The target, proteinase inhibitor I78: MATKEQWPELAGKTGAEAQAAVKADRPDVEVQVMDEGSPCTMDYRTDRVRIFVNTDGKVSGTPMCG

The starting design, a helical minibinder of 79 residues: PVERAMRRMKREVDYIDTPRDATLTMRRIMREMGAEFMAMPGGREMMEELGRQANAYYEEVVADIEAGRNEERRRRNNQ

Co-folded model of the target and the binder:
């Protein structure tokens, strides 16, 4: 089976909804909800999904491993 | 290919004046490189190395922006 590494269907969801969906699909990864534009490290990890939200609390872009 | 990705990153980021724009631009570049590298043999290792180098550069960029040293950074990176 292919391992899911991106969630384009979560664009526009709330951060909480997106976090729950990612964790349901991939309980093995660390999920981080972050404000869009917040400083963050630029390292690359396959066991982490960052979910960036805009000022309305909605997912901006596509959550993905990284 | 990591060296080329870093040259692109410096070219696009050296003239950015705010930490927010630097963060967003570098995140975009890392995503685009991820798509390219992960299609190649050894792509994960290349992304891990790029991430290490990009993170060091990102810390330099943000520190320079906050200290008002953008012109010095551009001179260093234009070498």

Every structure and binding outcome described here was computed rather than measured.

The starting design lay against a site made mostly of target loops. On binder helix 2, R20 formed a salt bridge with target E36 and, together with L24, rested on target G37. Binder R27 reached target C40, M42 and the strand residue F52, while binder R31 met target M64. On helix 3, binder M47 lay against target Y44, and binder N55 against target T41 and M42. Binder M26 and Y58 also touched that methionine. All replacements below were in the binder, each mutant being made from the best design so far.

## Mutant 1

For this binder, G34R, R44H and N55Q together were predicted to help binding. Where glycine had offered no side chain, R34 formed a salt bridge with target E5, lay against target M64 and hydrogen-bonded to the target C65 backbone. H44 gained a hydrogen bond to target Y44, and Q55 preserved the asparagine's bond to the target M42 backbone. The added polar contacts plausibly explained the gain, though no replacement was isolated. All three were carried forward.

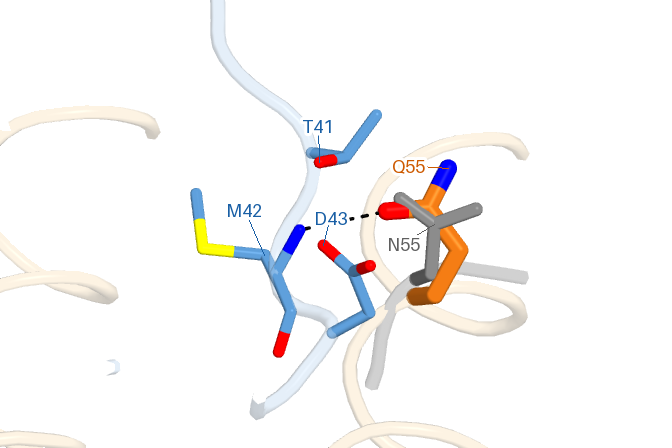
N55Q, with the old side chain in gray, the new one in orange and target T41, M42 and D43 in blue. Each close-up shows one of several predicted models, with close polar atoms joined by dashes; a bond that most other predictions lack is treated as absent in the text.

## Mutant 2

Carrying R27Q, the binder was expected to bind about as well as the best design so far. Glutamine stayed on target C40 but exchanged target F52 for contact with target M42 and a hydrogen bond to the target T41 backbone. Gains and losses apparently balanced, and the mutant was set aside.

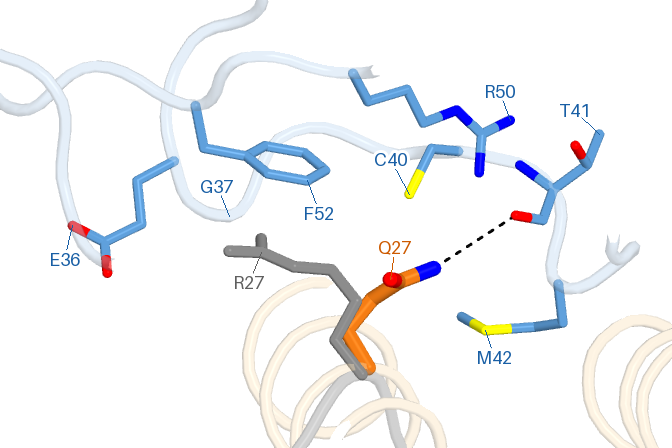
R27Q with target C40, T41, M42 and F52.

## Mutant 3

With R27I, R34M and A54F, interaction with the target was predicted to be disfavoured. I27 and F54 both settled against target M42, but M34 lacked the arginine's salt bridge and backbone hydrogen bond. Extra nonpolar contact seemingly could not make up for those polar links.

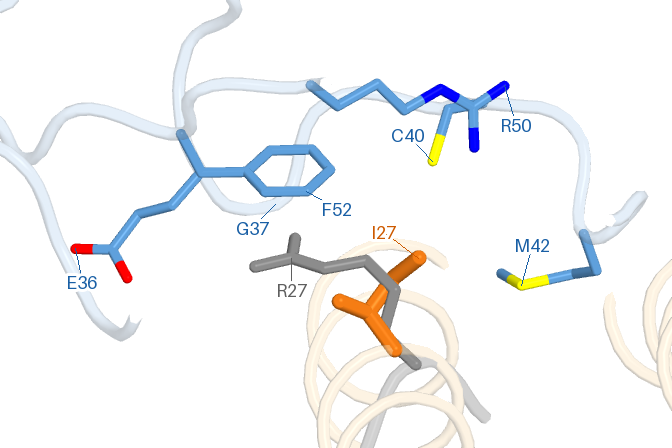
R27I with target C40, M42 and F52.

## Mutant 4

The computed effect of E3D on binding was neutral. Neither acidic side chain made lasting contact with the target from helix 1, so shortening it presumably mattered little. E3 was retained.

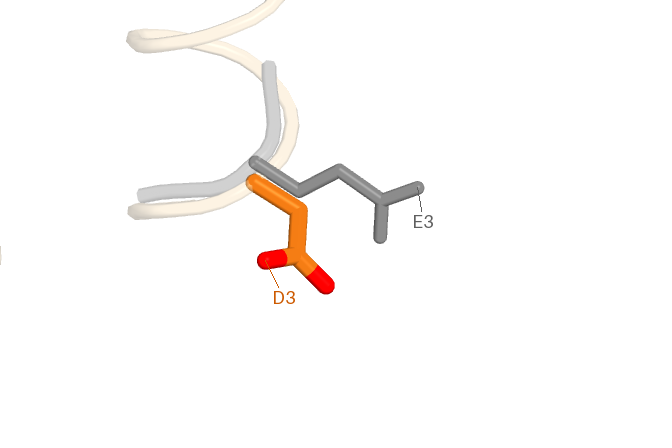
E3D, with no target residue near enough to draw.

## Mutant 5

For this binder, A39G was modelled as binding-neutral. It removed a methyl group from a helix 2 position that engaged the target neither before nor after. Mutant 1 remained the best design so far.

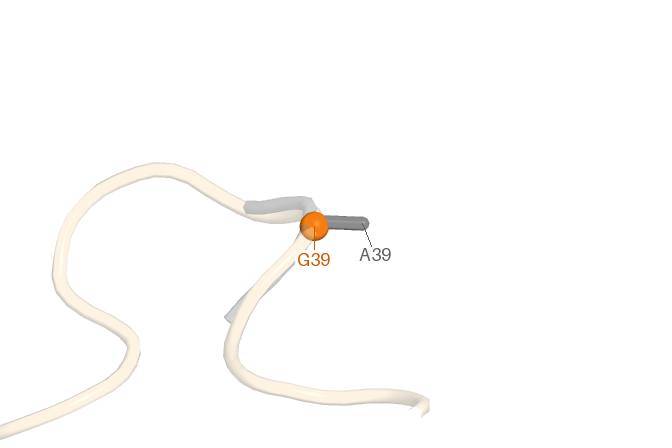
A39G, with no target residue close enough to show.

## Mutant 6

Carrying T23Q, R34S, Q55E and Y58V, the binder was predicted to be far weaker than the best design so far. The short S34 lost the links to target E5 and C65, and V58 no longer reached target M42 as tyrosine had. Binder H44 also lost its hydrogen bond to target Y44. E55 kept its bond to the target backbone and Q23 remained peripheral, so the losses at the other positions were the likelier causes.

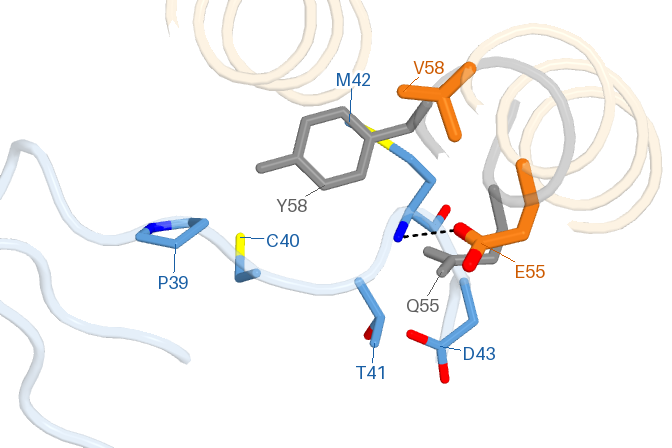
Q55E and Y58V with target T41, M42 and D43.

## Mutant 7

With P19I, R27Q, A39G and R69N, interaction with the target was predicted to be favoured. On helix 2, I19 placed a branched nonpolar side chain against the ring of target P39, which the binder's proline had not engaged. Q27 touched target M42 as well as C40 and F52, while positions 39 and 69 of the binder stayed off the interface. Since R27Q and A39G had each been neutral alone, I19 was a plausible but unproven source of the gain. All four were carried forward.

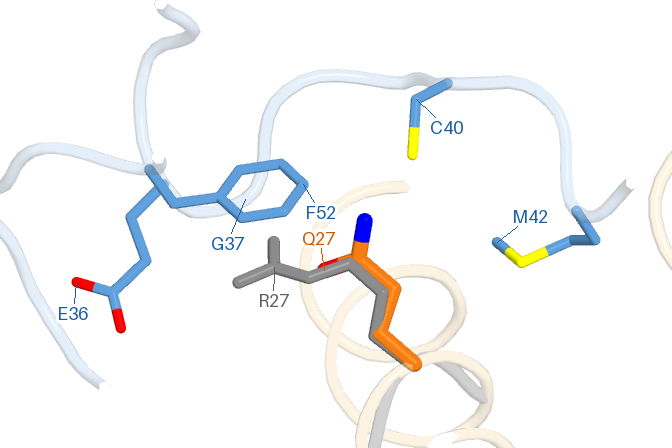
R27Q with target E36, G37, C40, M42 and F52.

## Mutant 8

The computed effect of M33A on binding was favourable. Neither side chain at this helix 2 position held a contact with the target, so the contacts did not explain the gain. A33 was kept, making this the best design so far.

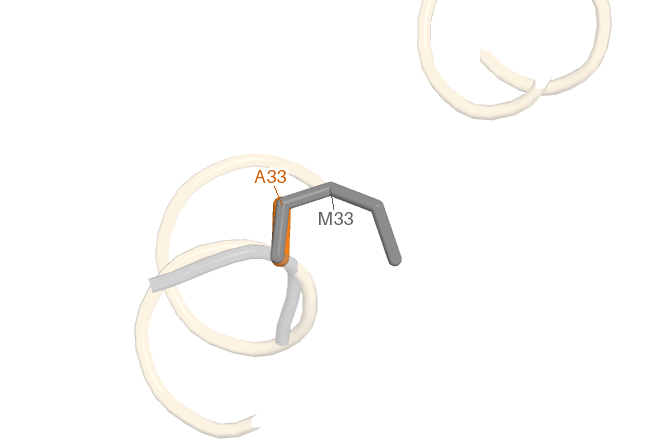
M33A, with no target residue within drawing distance.

## Mutant 9

For this binder, R20Q, M26S and R31I were predicted to hinder binding severely. Q20 still touched target G37 but lost the arginine's hydrogen bond to the target E36 backbone. S26 and I31 stayed against target M42 and M64, respectively, though shorter side chains may have covered them less well. Any of the three could have contributed.

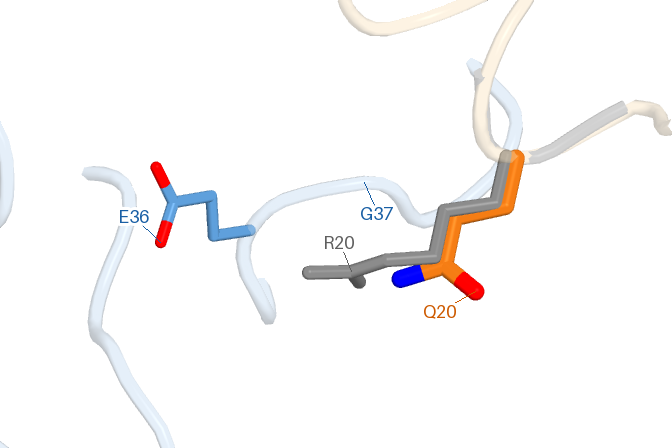
R20Q with target E36 and G37.

## Mutant 10

Carrying L24W, the binder was expected to be much weaker than the best design so far. Leucine had rested on target E36 and G37. Tryptophan gained a hydrogen bond to the former but lost the latter. Its bulky ring probably fitted this loop poorly, a cost that the new bond did not repay.

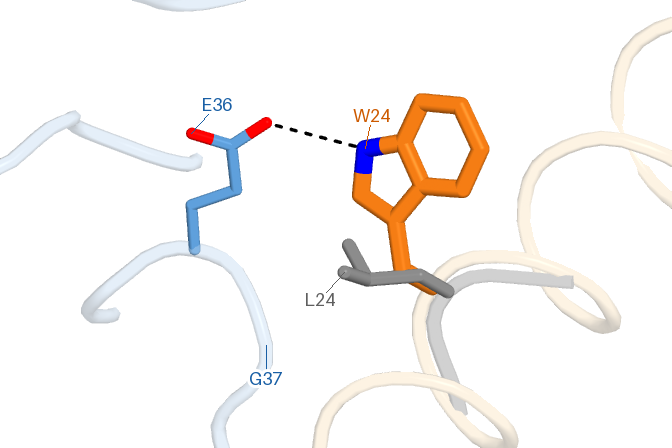
L24W with target E36 and G37.

## Mutant 11

With M30I, R34L, G51F and A54K, interaction was predicted to be strongly disfavoured. The binder could not be placed reliably, leaving its new contacts unknown. Leucine could not reproduce the salt bridge to target E5, and phenylalanine may have crowded the spot where binder G51 had skimmed target M42, D43 and Y44.

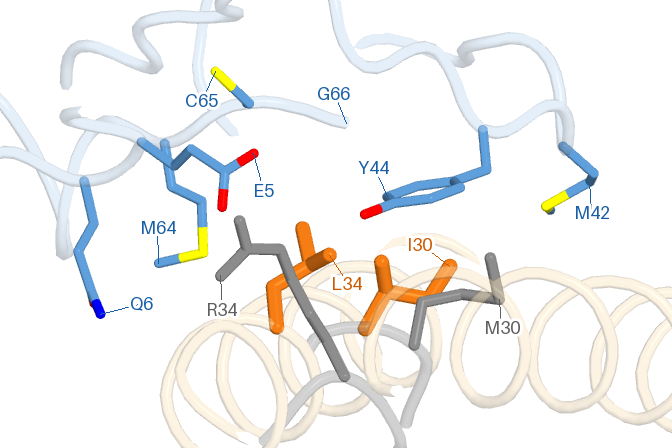
R34L and M30I with target E5, M42, M64 and C65.

## Mutant 12

The computed effect of M26I, E48M and G51V on binding was highly detrimental. No dependable complex emerged. Previously, binder M26 had lain against target M42, while E48 and G51 on binder helix 3 had grazed target Y44. Side chains that branch near the backbone, as isoleucine and valine do, may have obstructed this approach.

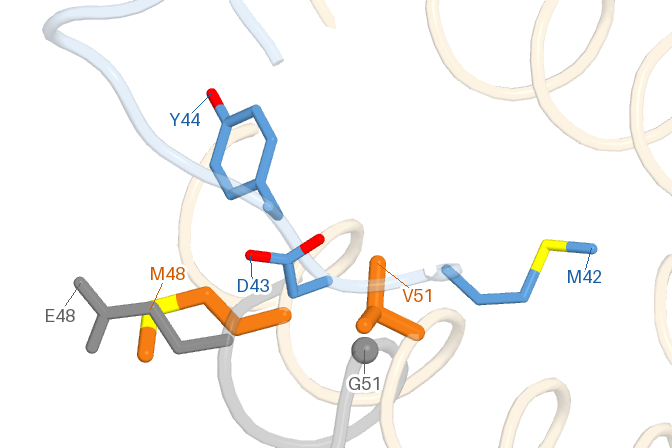
G51V and E48M with target M42, D43 and Y44.

## Mutant 13

For this binder, R20K, M30E, M47E and A54V were predicted to hinder binding greatly. Its position on the target became uncertain. Binder M47 had rested on target Y44 and binder M30 had brushed target M42, so the cost of burying glutamates beside these largely nonpolar groups was one possible cause. The hydrogen bond from binder R20 was also at risk.

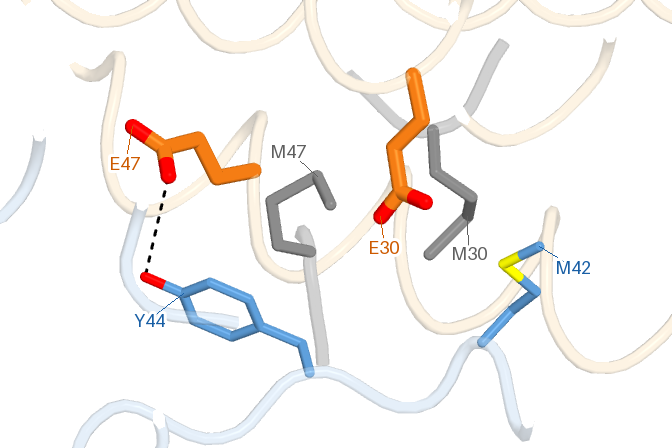
M47E and M30E with target M42 and Y44.

## Mutant 14

Carrying R31K, A54G and Q55L, the binder was expected to be far weaker than the best design so far. The model was too uncertain to show new contacts. A leucine side chain could not supply glutamine's hydrogen bond to the target M42 backbone, glycine may have loosened helix 3, and lysine may have covered target M64 less well than arginine.

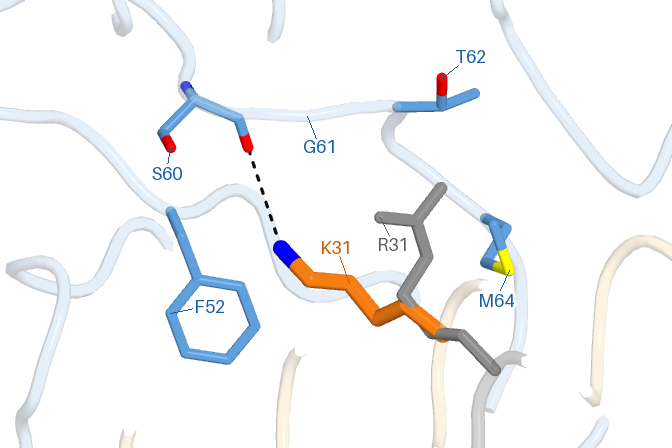
R31K with target F52, T62 and M64.

## Mutant 15

With I19P, L24I, E48K and A54P, interaction was modelled as strongly disfavoured. P19 gave up target P39, and I24 gave up target G37. Although unchanged, binder R34 lost its bonds to target E5 and C65 and bonded to the target D43 backbone instead. Proline tends to distort helices, so P54 may have contributed to this wider rearrangement.

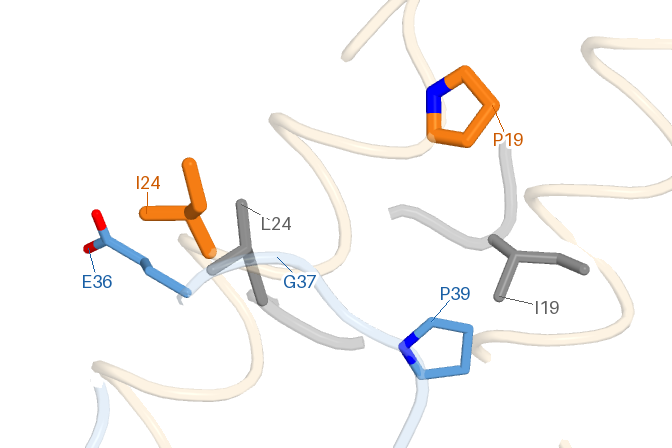
L24I and I19P with target E36, G37 and P39.

## Mutant 16

The predicted effect of I19P, Q27R, R31M and A39G on binding was very detrimental. Three of these reversed replacements from mutant 7. P19 again lost target P39, and R27 traded target M42 for F52. M31 maintained contact with target M64 but lacked the arginine's charge. The result was consistent with a useful role for binder I19, without isolating it.

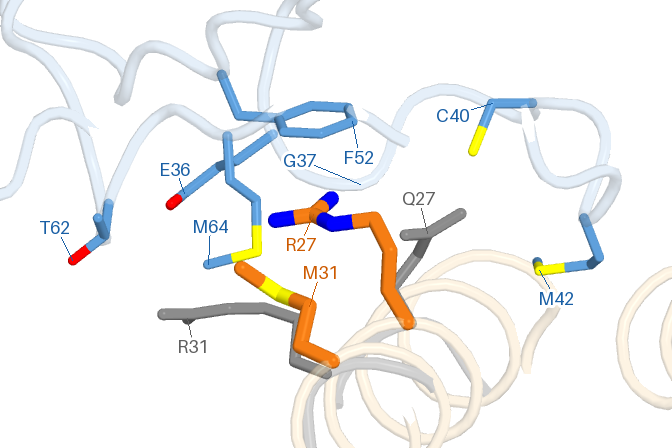
Q27R and R31M with target C40, M42, F52 and M64.

## Mutant 17

For this binder, Q55T was predicted to hinder binding. Glutamine had touched target T41 and hydrogen-bonded to the target M42 backbone, whereas threonine bonded to the target D43 backbone. Asparagine, glutamine and glutamate had all reached target M42, suggesting that threonine was too short to hold the same arrangement.

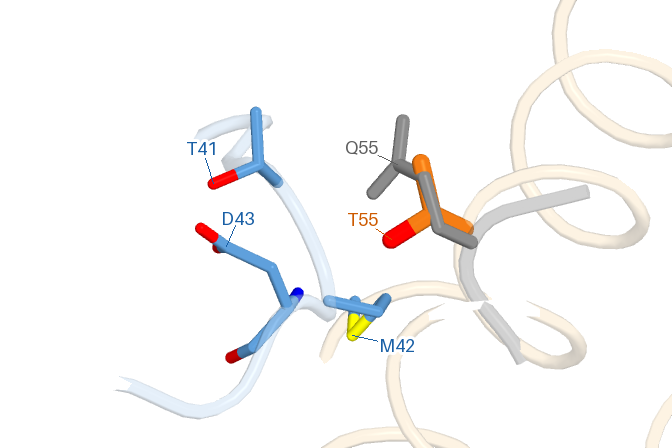
Q55T with target T41, M42 and D43.

## Mutant 18

Carrying R34I, the binder was expected to be much weaker than the best design so far. Isoleucine lay against target Y44 and M64 but could form neither the salt bridge to target E5 nor the hydrogen bond to target C65. Farther along the helix, binder I19 and Q27 lost target P39 and M42, respectively. This single replacement suggested that the arginine helped seat helix 2 as a whole.

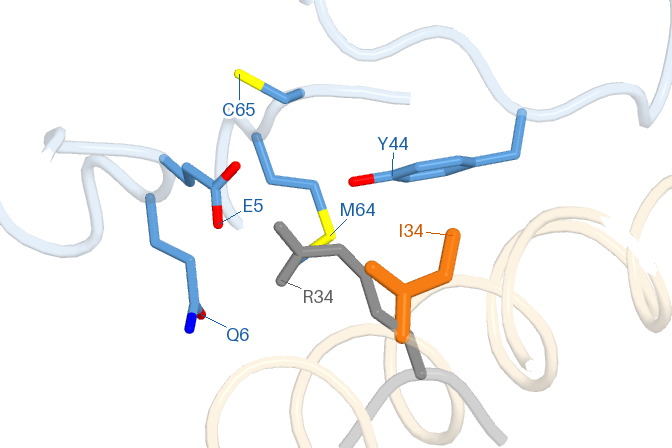
R34I with target E5, Y44, M64 and C65.

## Mutant 19

With I19M, R34L, E48R and Q55L, interaction was predicted to be heavily disfavoured. No trustworthy arrangement of the complex was found. The two leucines removed the polar groups that had bonded to target E5, C65 and M42, a likely cause, although the other replacements could not be excluded.

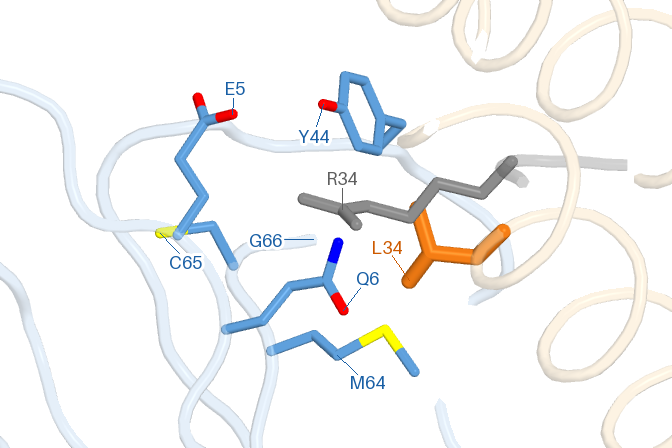
R34L with target E5, Q6, Y44, M64 and C65.

## The resulting design

Mutant 8 was the best design overall and was predicted to bind far better than the start, with a confidently modelled interface. It carried P19I, R27Q, M33A, G34R, A39G, R44H, N55Q and R69N.

Its sequence: PVERAMRRMKREVDYIDTIRDATLTMQRIMREARAEFMGMPGGHEMMEELGRQAQAYYEEVVADIEAGNNEERRRRNNQ

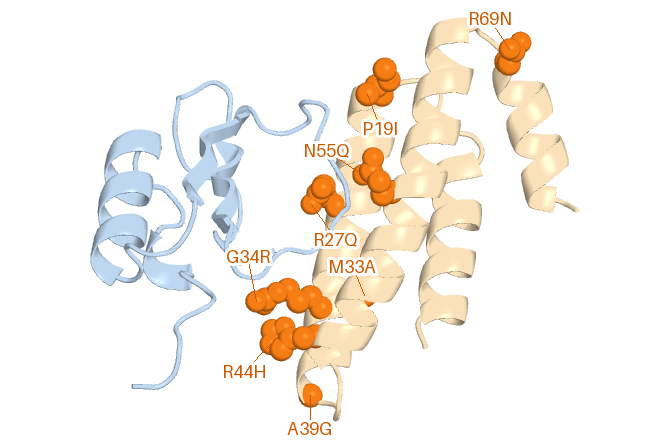
The whole final complex, with the target in pale blue, the binder in pale orange and side chains that differ from the start as orange spheres.

The predictions favoured a binder that covered the target's exposed nonpolar groups while making polar bonds to its loops. Single replacements gave the clearest evidence at three binder positions: arginine at 34, spanning target E5, M64 and C65; leucine at 24, fitting target E36 and G37; and a polar side chain at 55, such as glutamine, able to reach the target M42 backbone.

Other preferences rested on combined replacements and were less certain. They included nonpolar I19 against target P39, the hydrogen-bond donor R20 at the target E36 backbone, and the long side chain of R31 over target M64. Binder M26 and Y58 supplied bulk around target M42, while binder H44 and M47 gave target Y44 a polar and a nonpolar partner. Binder position 27 accepted either arginine or glutamine.

The predictions argued against short or nonpolar residues at binder position 34, tryptophan at 24 and threonine at 55. More tentatively, they disfavoured enlarging binder G51, placing acids at 30 and 47, and introducing proline into helix 3.